The target was competence damage-inducible protein A from Porphyromonas crevioricanis.

Target sequence: MENTTTLVKAIASSLIAARETLSTAESCSGGVLASSITSQSGASAYFEGGVVAYSYAIKTSFLGVSRSDLLTYGAVCETVAVQMAEGIRRRCGSTYGLATTGIAGPEGGSPDKPVGTVWIAVATPDGTYTECLHLDGSRRDIMGLTVNHVLDRLYKLISEDKSC

Starting minibinder: GSLWFPDTELRIYFAGEDEDYETDEEAYEAALRTFRRRVEEDGVPQLEALIELLRAAWDKENA

The predicted pose of the binder on its target:
């Protein structure tokens, strides 16, 4: 995988050339995803906006995440990641929406979802990609790896789409 | 830029003209300008939802 800075530059070039746009909805990555985008000049050409939504209330009221899913499965699951990505894509009117939800630690893990369990999602016009990550390291390491993985997946999806 | 709203447990990111702002008021006005331009000038009416969220969170912090 390329480093995060290189991925952001490549994504920006591809989205701008295609006149496509991006939005982000984060939980466990804590704003590192959006910051990686906005810290580079020129992000206004493709980045519509992002939220870091820690509470169930914002996940439900703004992102449209099912309250019953949150109560049944918790925030760290495939369906919540999908709903966050699709929710932010809808709310911002962007071409793509990214979501991260997981357990960055050092607290909050369980036997079923240990520290480092992270779901990512990439909402596209053609459907939503999901992946469950099993990351190691400090809280900072897990947050950074989460951001790198979701950006890597986005870049692969936008590159494959061009082949058609 | 970004704005943190502790009472709402929410952070909002926007791609303003600057990355950092000296005060929360400056960041708030920059975020509004950024989103309003996209709604009004660039034809992305969906961003009204993000404007409403931003304003509601701001009003709650400053009530």
């Amino acid at each position: 995988m390329e480093n995060t800075t290189t991925l952001v530059k490549a994504i920006a070039s591809s989205l701008i050339a295609a006149r496509e746009t991006l939005s982000t909805a984060e939980s466990c990555s804590g704003g590192v995803l959006a910051s990686s985008i906005t810290s580079q000049s020129g992000a206004s050409a493709y980045f519509e906006g992002g939220v870091v939504a820690y509470s169930y209330a914002i996940k439900t009221s703004f992102l449209g995440v099912s309250r019953s899913d949150l109560l049944t499965y918790g925030a760290v699951c495939e369906t919540v990641a999908v709903q966050m990505a699709e929710g932010i894509r809808r709310r911002c009117g962007s071409t793509y929406g990214l979501a991260t939800t997981g357990i960055a630690g050092p607290e909050g893990g369980s036997p079923d979802k240990p520290v480092g369990t992270v779901w990512i999602a990439v909402a596209t016009p053609d459907g939503t990609y999901t992946e469950c990550l099993h990351l190691d390291g400090s809280r900072r390491d897990i947050m950074g790896l989460t951001v790198n993985h979701v950006l890597d997946r986005l870049y692969k999806l936008i590159s494959e789409d061009k082949s058609c | 830029g970004s704005l943190w709203f502790p009472d709402t447990e929410l952070r909002i990111y926007f791609a303003g003209e600057d990355e950092d702002y000296e005060t929360d008021e400056e960041a708030y006005e920059a975020a509004l300008r950024t989103f309003r331009r996209r709604v009004e000038e660039d034809g992305v009416p969906q961003l009204e939802a993000l404007i409403e969220l931003l304003r509601a969170a701001w009003d709650k912090e400053n009530a």

Every structure described here was computed, and every statement about binding is a prediction drawn from those models, with nothing measured.

## Variant 1

R38Y/Q46L replaced two helical residues of the binder: R38, which formed a salt bridge with target E48, and Q46, which lay against target G93. The calculation strongly disfavored the pair relative to the starting design. No reliable binding mode emerged, possibly because tyrosine cannot supply the charge that complemented E48.

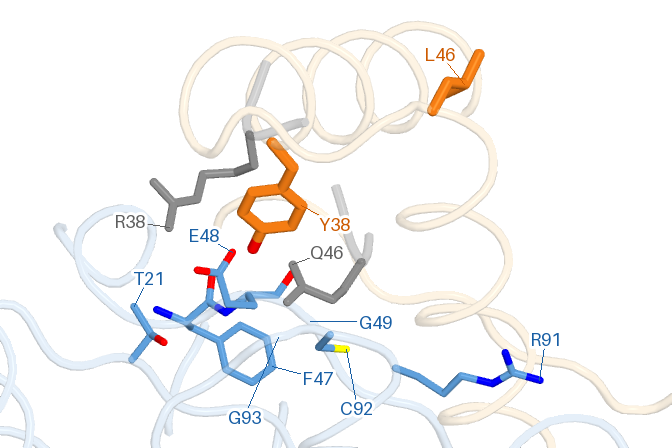
R38Y/Q46L overlaid on the earlier pose near target E48 and G93, with old side chains gray, new ones orange and target residues blue. Here and below, any dashes link polar atoms that lie close in one sampled model; the discussion ignores those that don't recur across predictions.

## Variant 2

In R11E/I12L/R38Q, the bridging R38 changed along with two residues of the binder's second strand. R11 had hydrogen-bonded to target V52 through the backbone, and I12 had grazed target G50 and V51. This variant was predicted to bind far more weakly. Its placement was uncertain, and the loss of both arginines may have spoiled the electrostatic match.

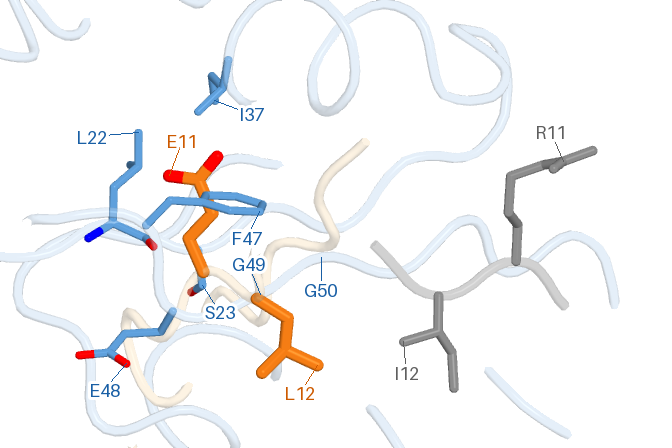
R11E/I12L overlaid on the earlier pose, with target F47, E48, G49 and G50.

## Variant 3

T8S/A49S put serines at binder loop residue T8, which touched target I58, and second-helix residue A49, which touched target R91. The pair was predicted to be beneficial and became the running best.

S49 kept its contact and added a hydrogen bond to the R91 backbone, a plausible gain from a small hydroxyl group. S8 only brushed target S55 and I58, while binder E9 and L10, respectively, now packed against them. Either replacement could have been responsible.

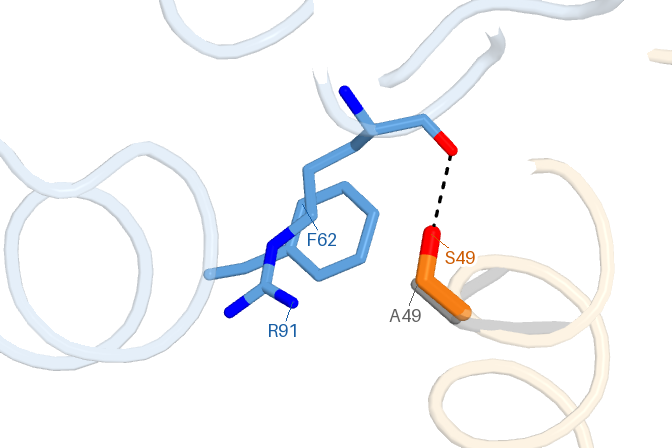
A49S beside target F62 and R91.

## Variant 4

Binder W4 rested on target Y54, and S49 bonded to the backbone of target R91. Replacing them in W4F/S49V was expected to reduce affinity sharply. The complex could not be modelled with confidence; a smaller ring and a missing hydroxyl may each have contributed.

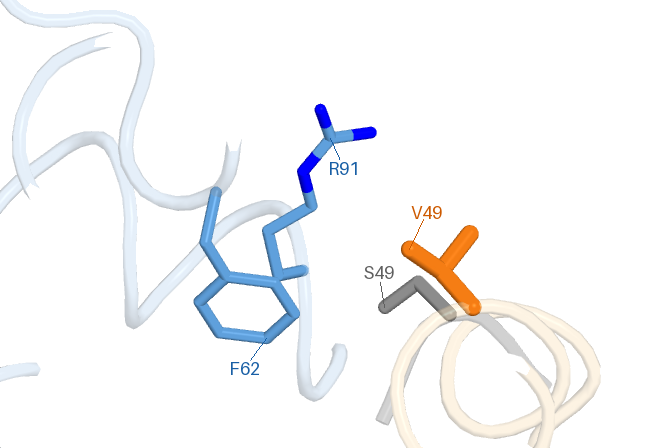
S49V with target F62 and R91.

## Variant 5

A15L/L47S enlarged binder A15, which met target A43 and S44, and shortened L47, which met target E48 and C92. The variant was predicted to bind much worse and found no dependable orientation. Serine may have given up useful nonpolar packing, or leucine may have crowded position 15.

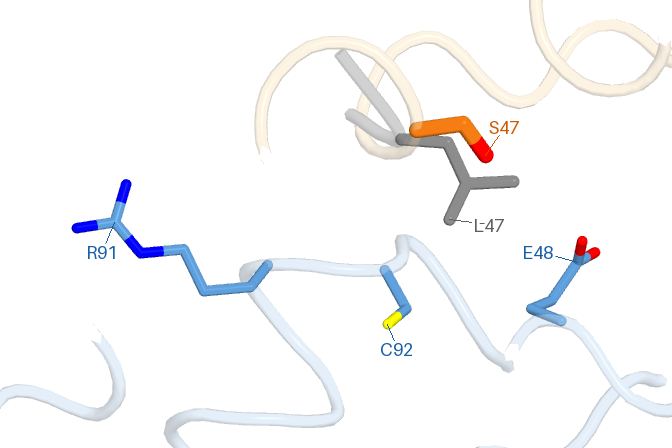
L47S overlaid on the earlier pose near target E48, R91 and C92.

## Variant 6

R11E/R38A/Q46A altered the binder side chains contacting target V52, E48 and G93, respectively. It was heavily disfavored by the calculation. Although no contacts could be trusted, it resembled variants 1 and 2 in removing R38, which suggested a role for the salt bridge without isolating it.

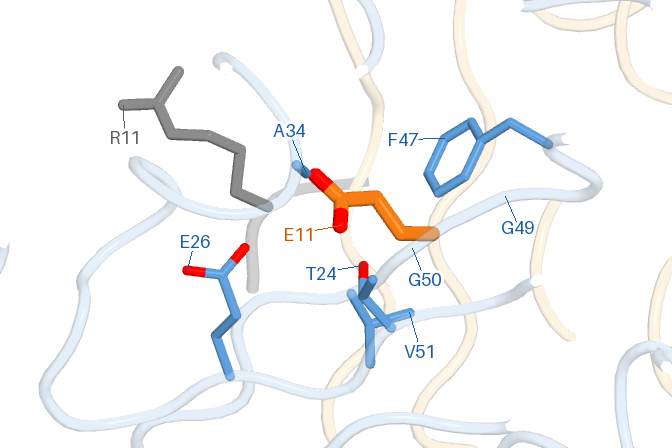
R11E overlaid on the earlier pose, with target F47, G49, G50 and V51.

## Variant 7

L10R/E19P/L47E involved binder L10, against target V51 and I58; loop residue E19, against target S39; and L47, against target E48 and C92. The combination was predicted to be highly deleterious, and its geometry was unresolved. Arginine probably suited the nonpolar patch poorly, while glutamate risked repulsion from E48. The proline's effect could not be separated.

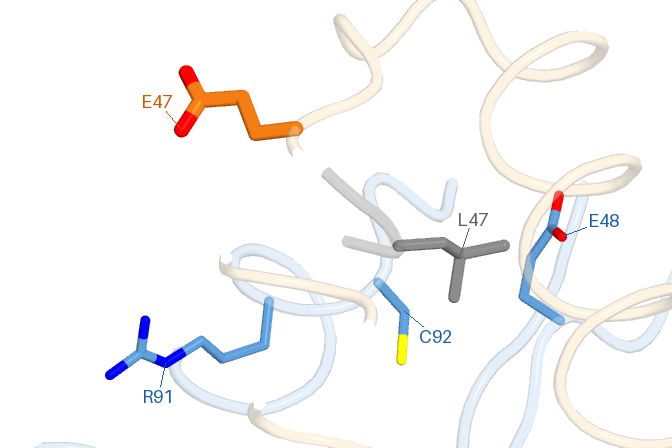
L47E overlaid on the earlier pose beside target E48, R91 and C92.

## Variant 8

I12L/F35L changed two binder residues with only glancing contacts, I12 to target G50 and V51, and F35 to target E48 and G49. The variant was predicted to bind far more weakly, with no well-defined complex. Such light contacts did not explain the result, though the binder's own packing may have suffered.

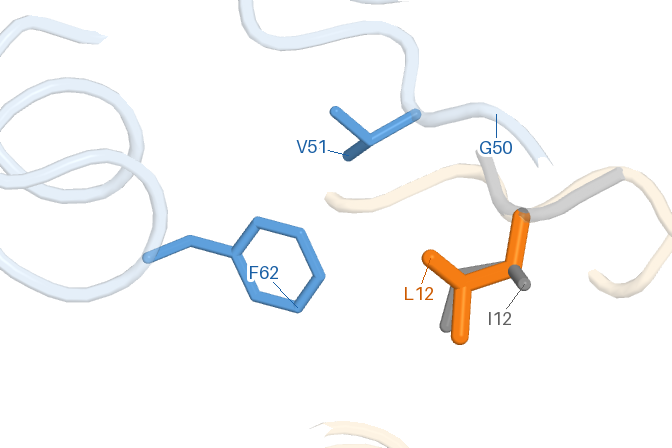
I12L near target G50, V51 and F62.

## Variant 9

E9R/Y13F/L50M spanned the binder's second strand and second helix. E9 shared a backbone hydrogen bond with target Y54 and touched target S55. Y13 lay among target G31, A34, S35, F47, G50 and V52, and L50 met target F62. Predicted to bind more tightly, this variant became the running best.

R9 preserved the backbone bond and now leaned on Y54. F13 retained the tyrosine's packing and its backbone bond to G50, so the hydroxyl appeared dispensable. M50 reached target G49, V51 and C92 as well as F62. Flexible methionine may have filled this largely nonpolar site more fully, although no replacement was tested alone.

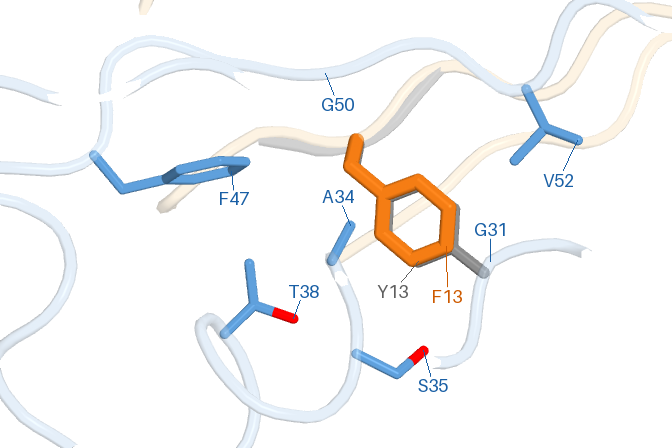
Y13F among target G31, A34, S35, F47, G50 and V52.

## Variant 10

L47F/L53I exchanged two leucines of the binder's second helix, the first touching target E48 and C92, the second target F62. The calculation strongly disfavored it and gave no secure placement. Both sites stayed hydrophobic, so shape was the likelier problem: phenylalanine is bulkier, and isoleucine branches close to the helical backbone.

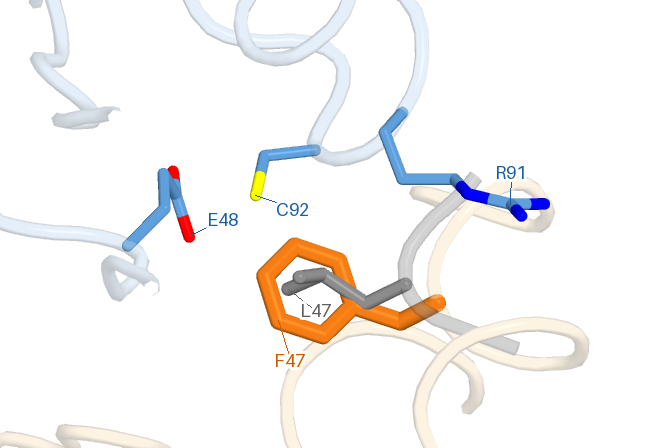
L47F next to target E48, R91 and C92.

## Variant 11

L10M/M50K acted where binder L10 covered target V51 and I58, and M50 covered target G49, V51, F62 and C92. It was expected to reduce affinity greatly. The new contacts were uncertain, but burying a lysine charge in those surroundings would probably be costly.

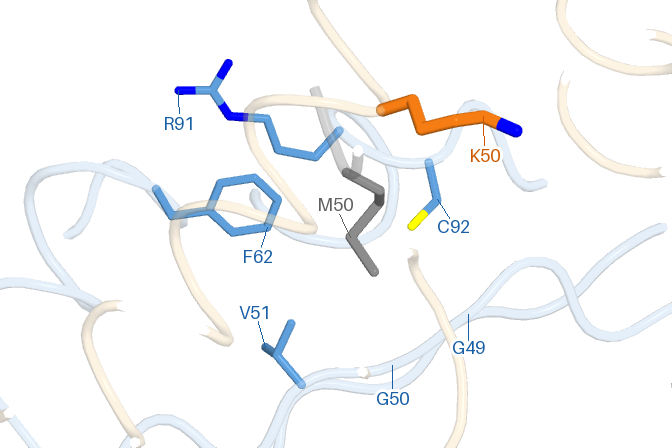
M50K overlaid on the earlier pose among target G49, V51, F62 and C92.

## Variant 12

R11M/A15V replaced binder R11, paired with target V52, and A15, adjoining target A43 and S44. The change was predicted to be neutral, and variant 9 remained the running best.

M11 kept both the backbone bond and the packing with V52, suggesting that positive charge was unnecessary there. V15 additionally reached target T38 and F47, but binder F13 lost contact with F47, and binder M50 with target G49. Gains and losses may have cancelled.

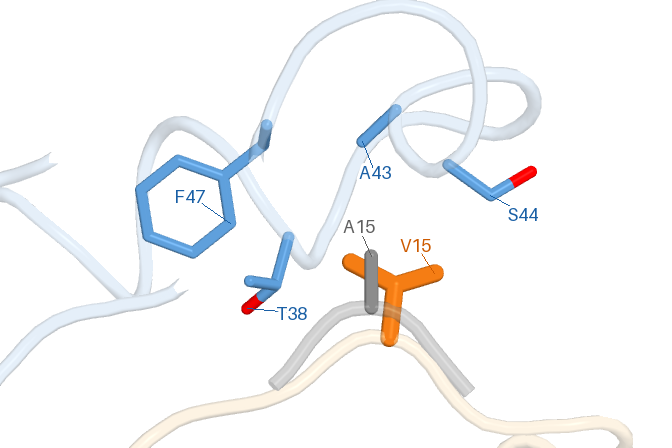
A15V with target T38, A43, S44 and F47.

## Variant 13

Before the replacements W4I/L10A/L53M, binder W4 contacted target Y54, L10 contacted target V51 and I58, and L53 contacted target F62. The resulting design was predicted to bind much worse.

I4 made no consistent contact, A10 touched I58 and F62 but not V51, and M53 added target R91. Binder R9 also lost its backbone bond to Y54, and binder L47 left target E48. The smaller side chains may have loosened this end of the strand pairing beyond what new contacts elsewhere could offset.

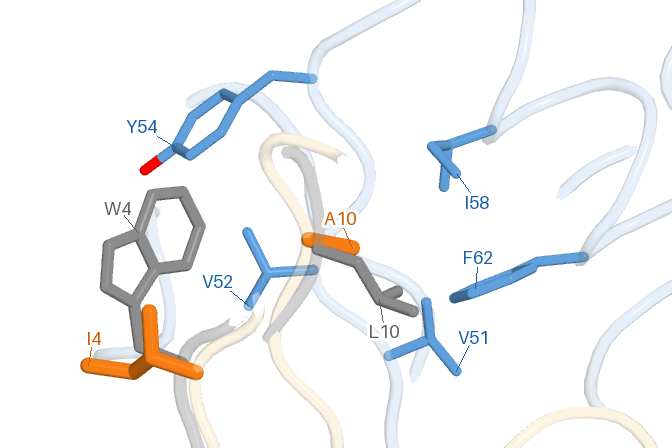
W4I/L10A near target V51, Y54, I58 and F62.

## Variant 14

F13L/F35S/L53M changed binder F13, seated around target A34 and F47; F35, skimming target E48 and G49; and L53, against target F62. The set was predicted to be severely deleterious, and no convincing complex formed. Removing two aromatic rings may have undermined both the interface and the binder's fold.

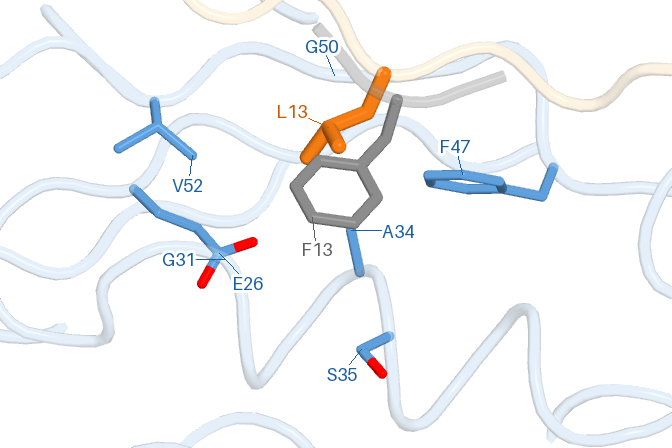
F13L among target A34, S35, F47 and V52.

## Variant 15

R11L/Q46D altered the binder's partners for target V52 and G93. This pair was predicted to bind far more weakly and lacked a reliable orientation. Since position 11 had accepted methionine, suspicion fell on aspartate, which is short, charged and often unfavorable within helices, though branched leucine could also have mattered.

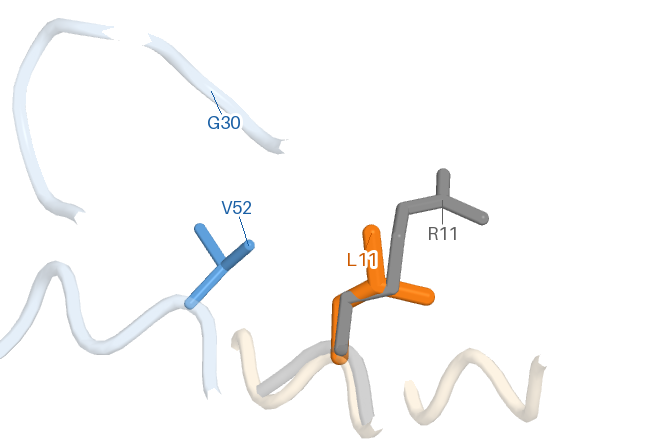
R11L beside target G30 and V52.

## Variant 16

F13E/F14H/Q46S replaced binder F13 at the patch around target A34; F14, which brushed target T38 and F47; and Q46 at target G93. The calculation disfavored it by a wide margin, leaving the interface undefined. A carboxylate on the mostly nonpolar patch was a likely liability.

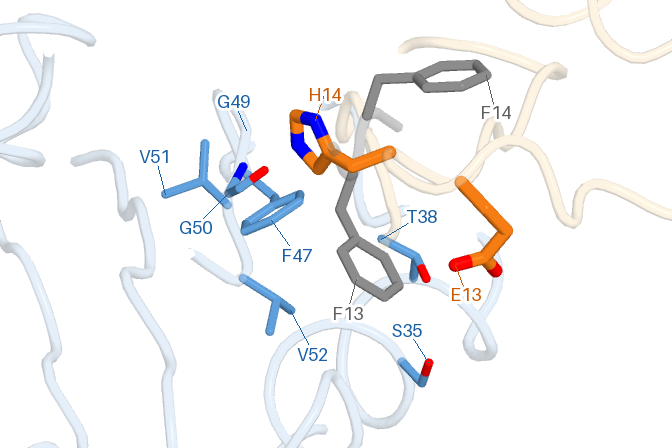
F13E/F14H overlaid on the earlier pose near target S35, T38, F47 and V52.

## Variant 17

R9E/R38M/S49K affected the binder's contact with target Y54, salt bridge to target E48 and hydrogen bond to target R91. It was expected to reduce affinity substantially, and no trustworthy arrangement was found. Earlier running bests had carried E9, so the lost bridge or a lysine beside positively charged R91 seemed likelier causes.

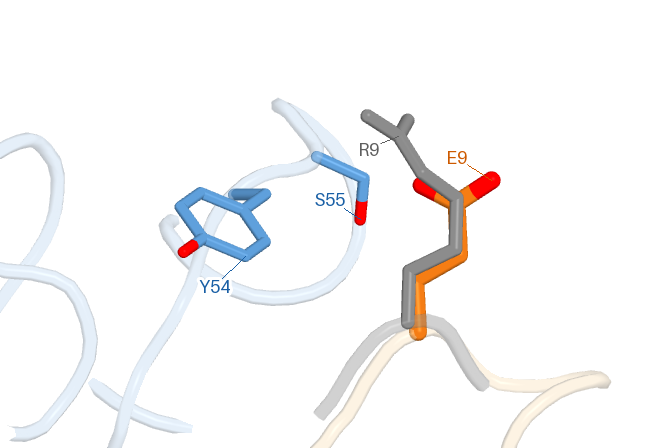
R9E with target Y54 and S55.

## Variant 18

F13V/F35W shrank binder F13, with its broad contact around target A34, and enlarged F35, which grazed target E48 and G49. The pair was predicted to bind about as well as the running best and was not carried forward.

V13 kept the backbone bond to target G50 but packed only against A34, while W35 hydrogen-bonded to the E48 backbone. Binder M50 traded target G49 for G50. The new bond may have compensated for the lost packing.

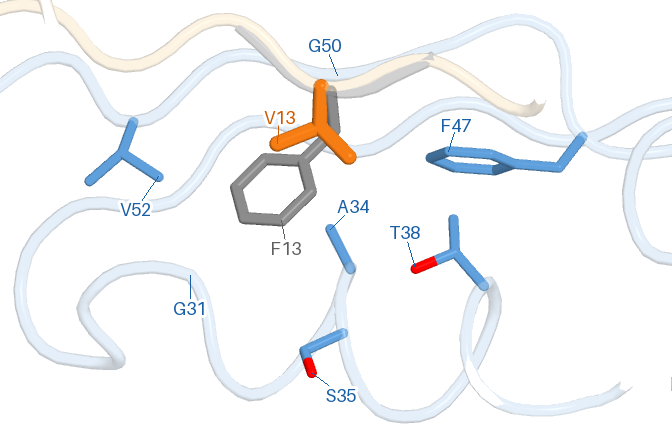
F13V among target G31, A34, F47, G50 and V52.

## What the predictions favored

The best design overall was variant 9, which carried T8S/E9R/Y13F/A49S/L50M and was predicted to bind better than the start, with a confidently modelled interface.

Final sequence: GSLWFPDSRLRIFFAGEDEDYETDEEAYEAALRTFRRRVEEDGVPQLESMIELLRAAWDKENA

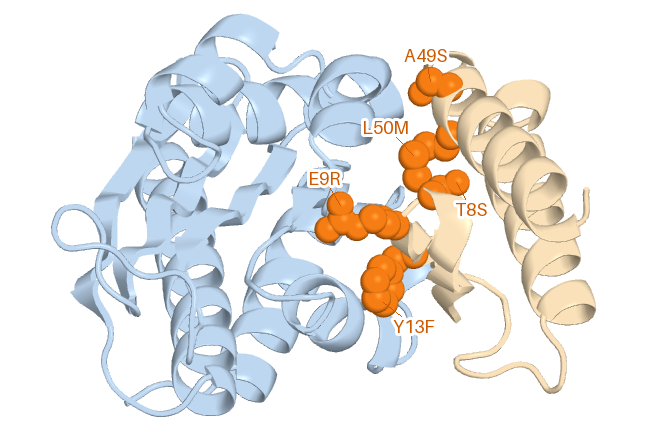
The final complex, with the target pale blue, the binder pale orange and side chains differing from the start as orange spheres.

The predictions favored a binder strand whose positions 9, 11 and 13 made backbone hydrogen bonds to target Y54, V52 and G50, supported by tryptophan at 4 and leucine at 10. Position 11 accepted arginine or methionine, and 15 alanine or valine. Position 13 suited an aromatic ring, although valine was tolerated alongside tryptophan at 35.

On the binder's helices, the favored set was arginine at 38 for target E48, glutamine at 46 against target G93, and serine at 49 for the backbone of target R91. Leucines at 47 and 53 and methionine at 50 covered the surface around target F62 and C92.

The calculations argued against combinations that removed binder R38, put charges at 10, 13, 47 or 50, shrank W4, or placed valine or lysine at 49. Even conservative hydrophobic exchanges could be costly. Because every variant combined replacements, these preferences for individual positions remained inferences.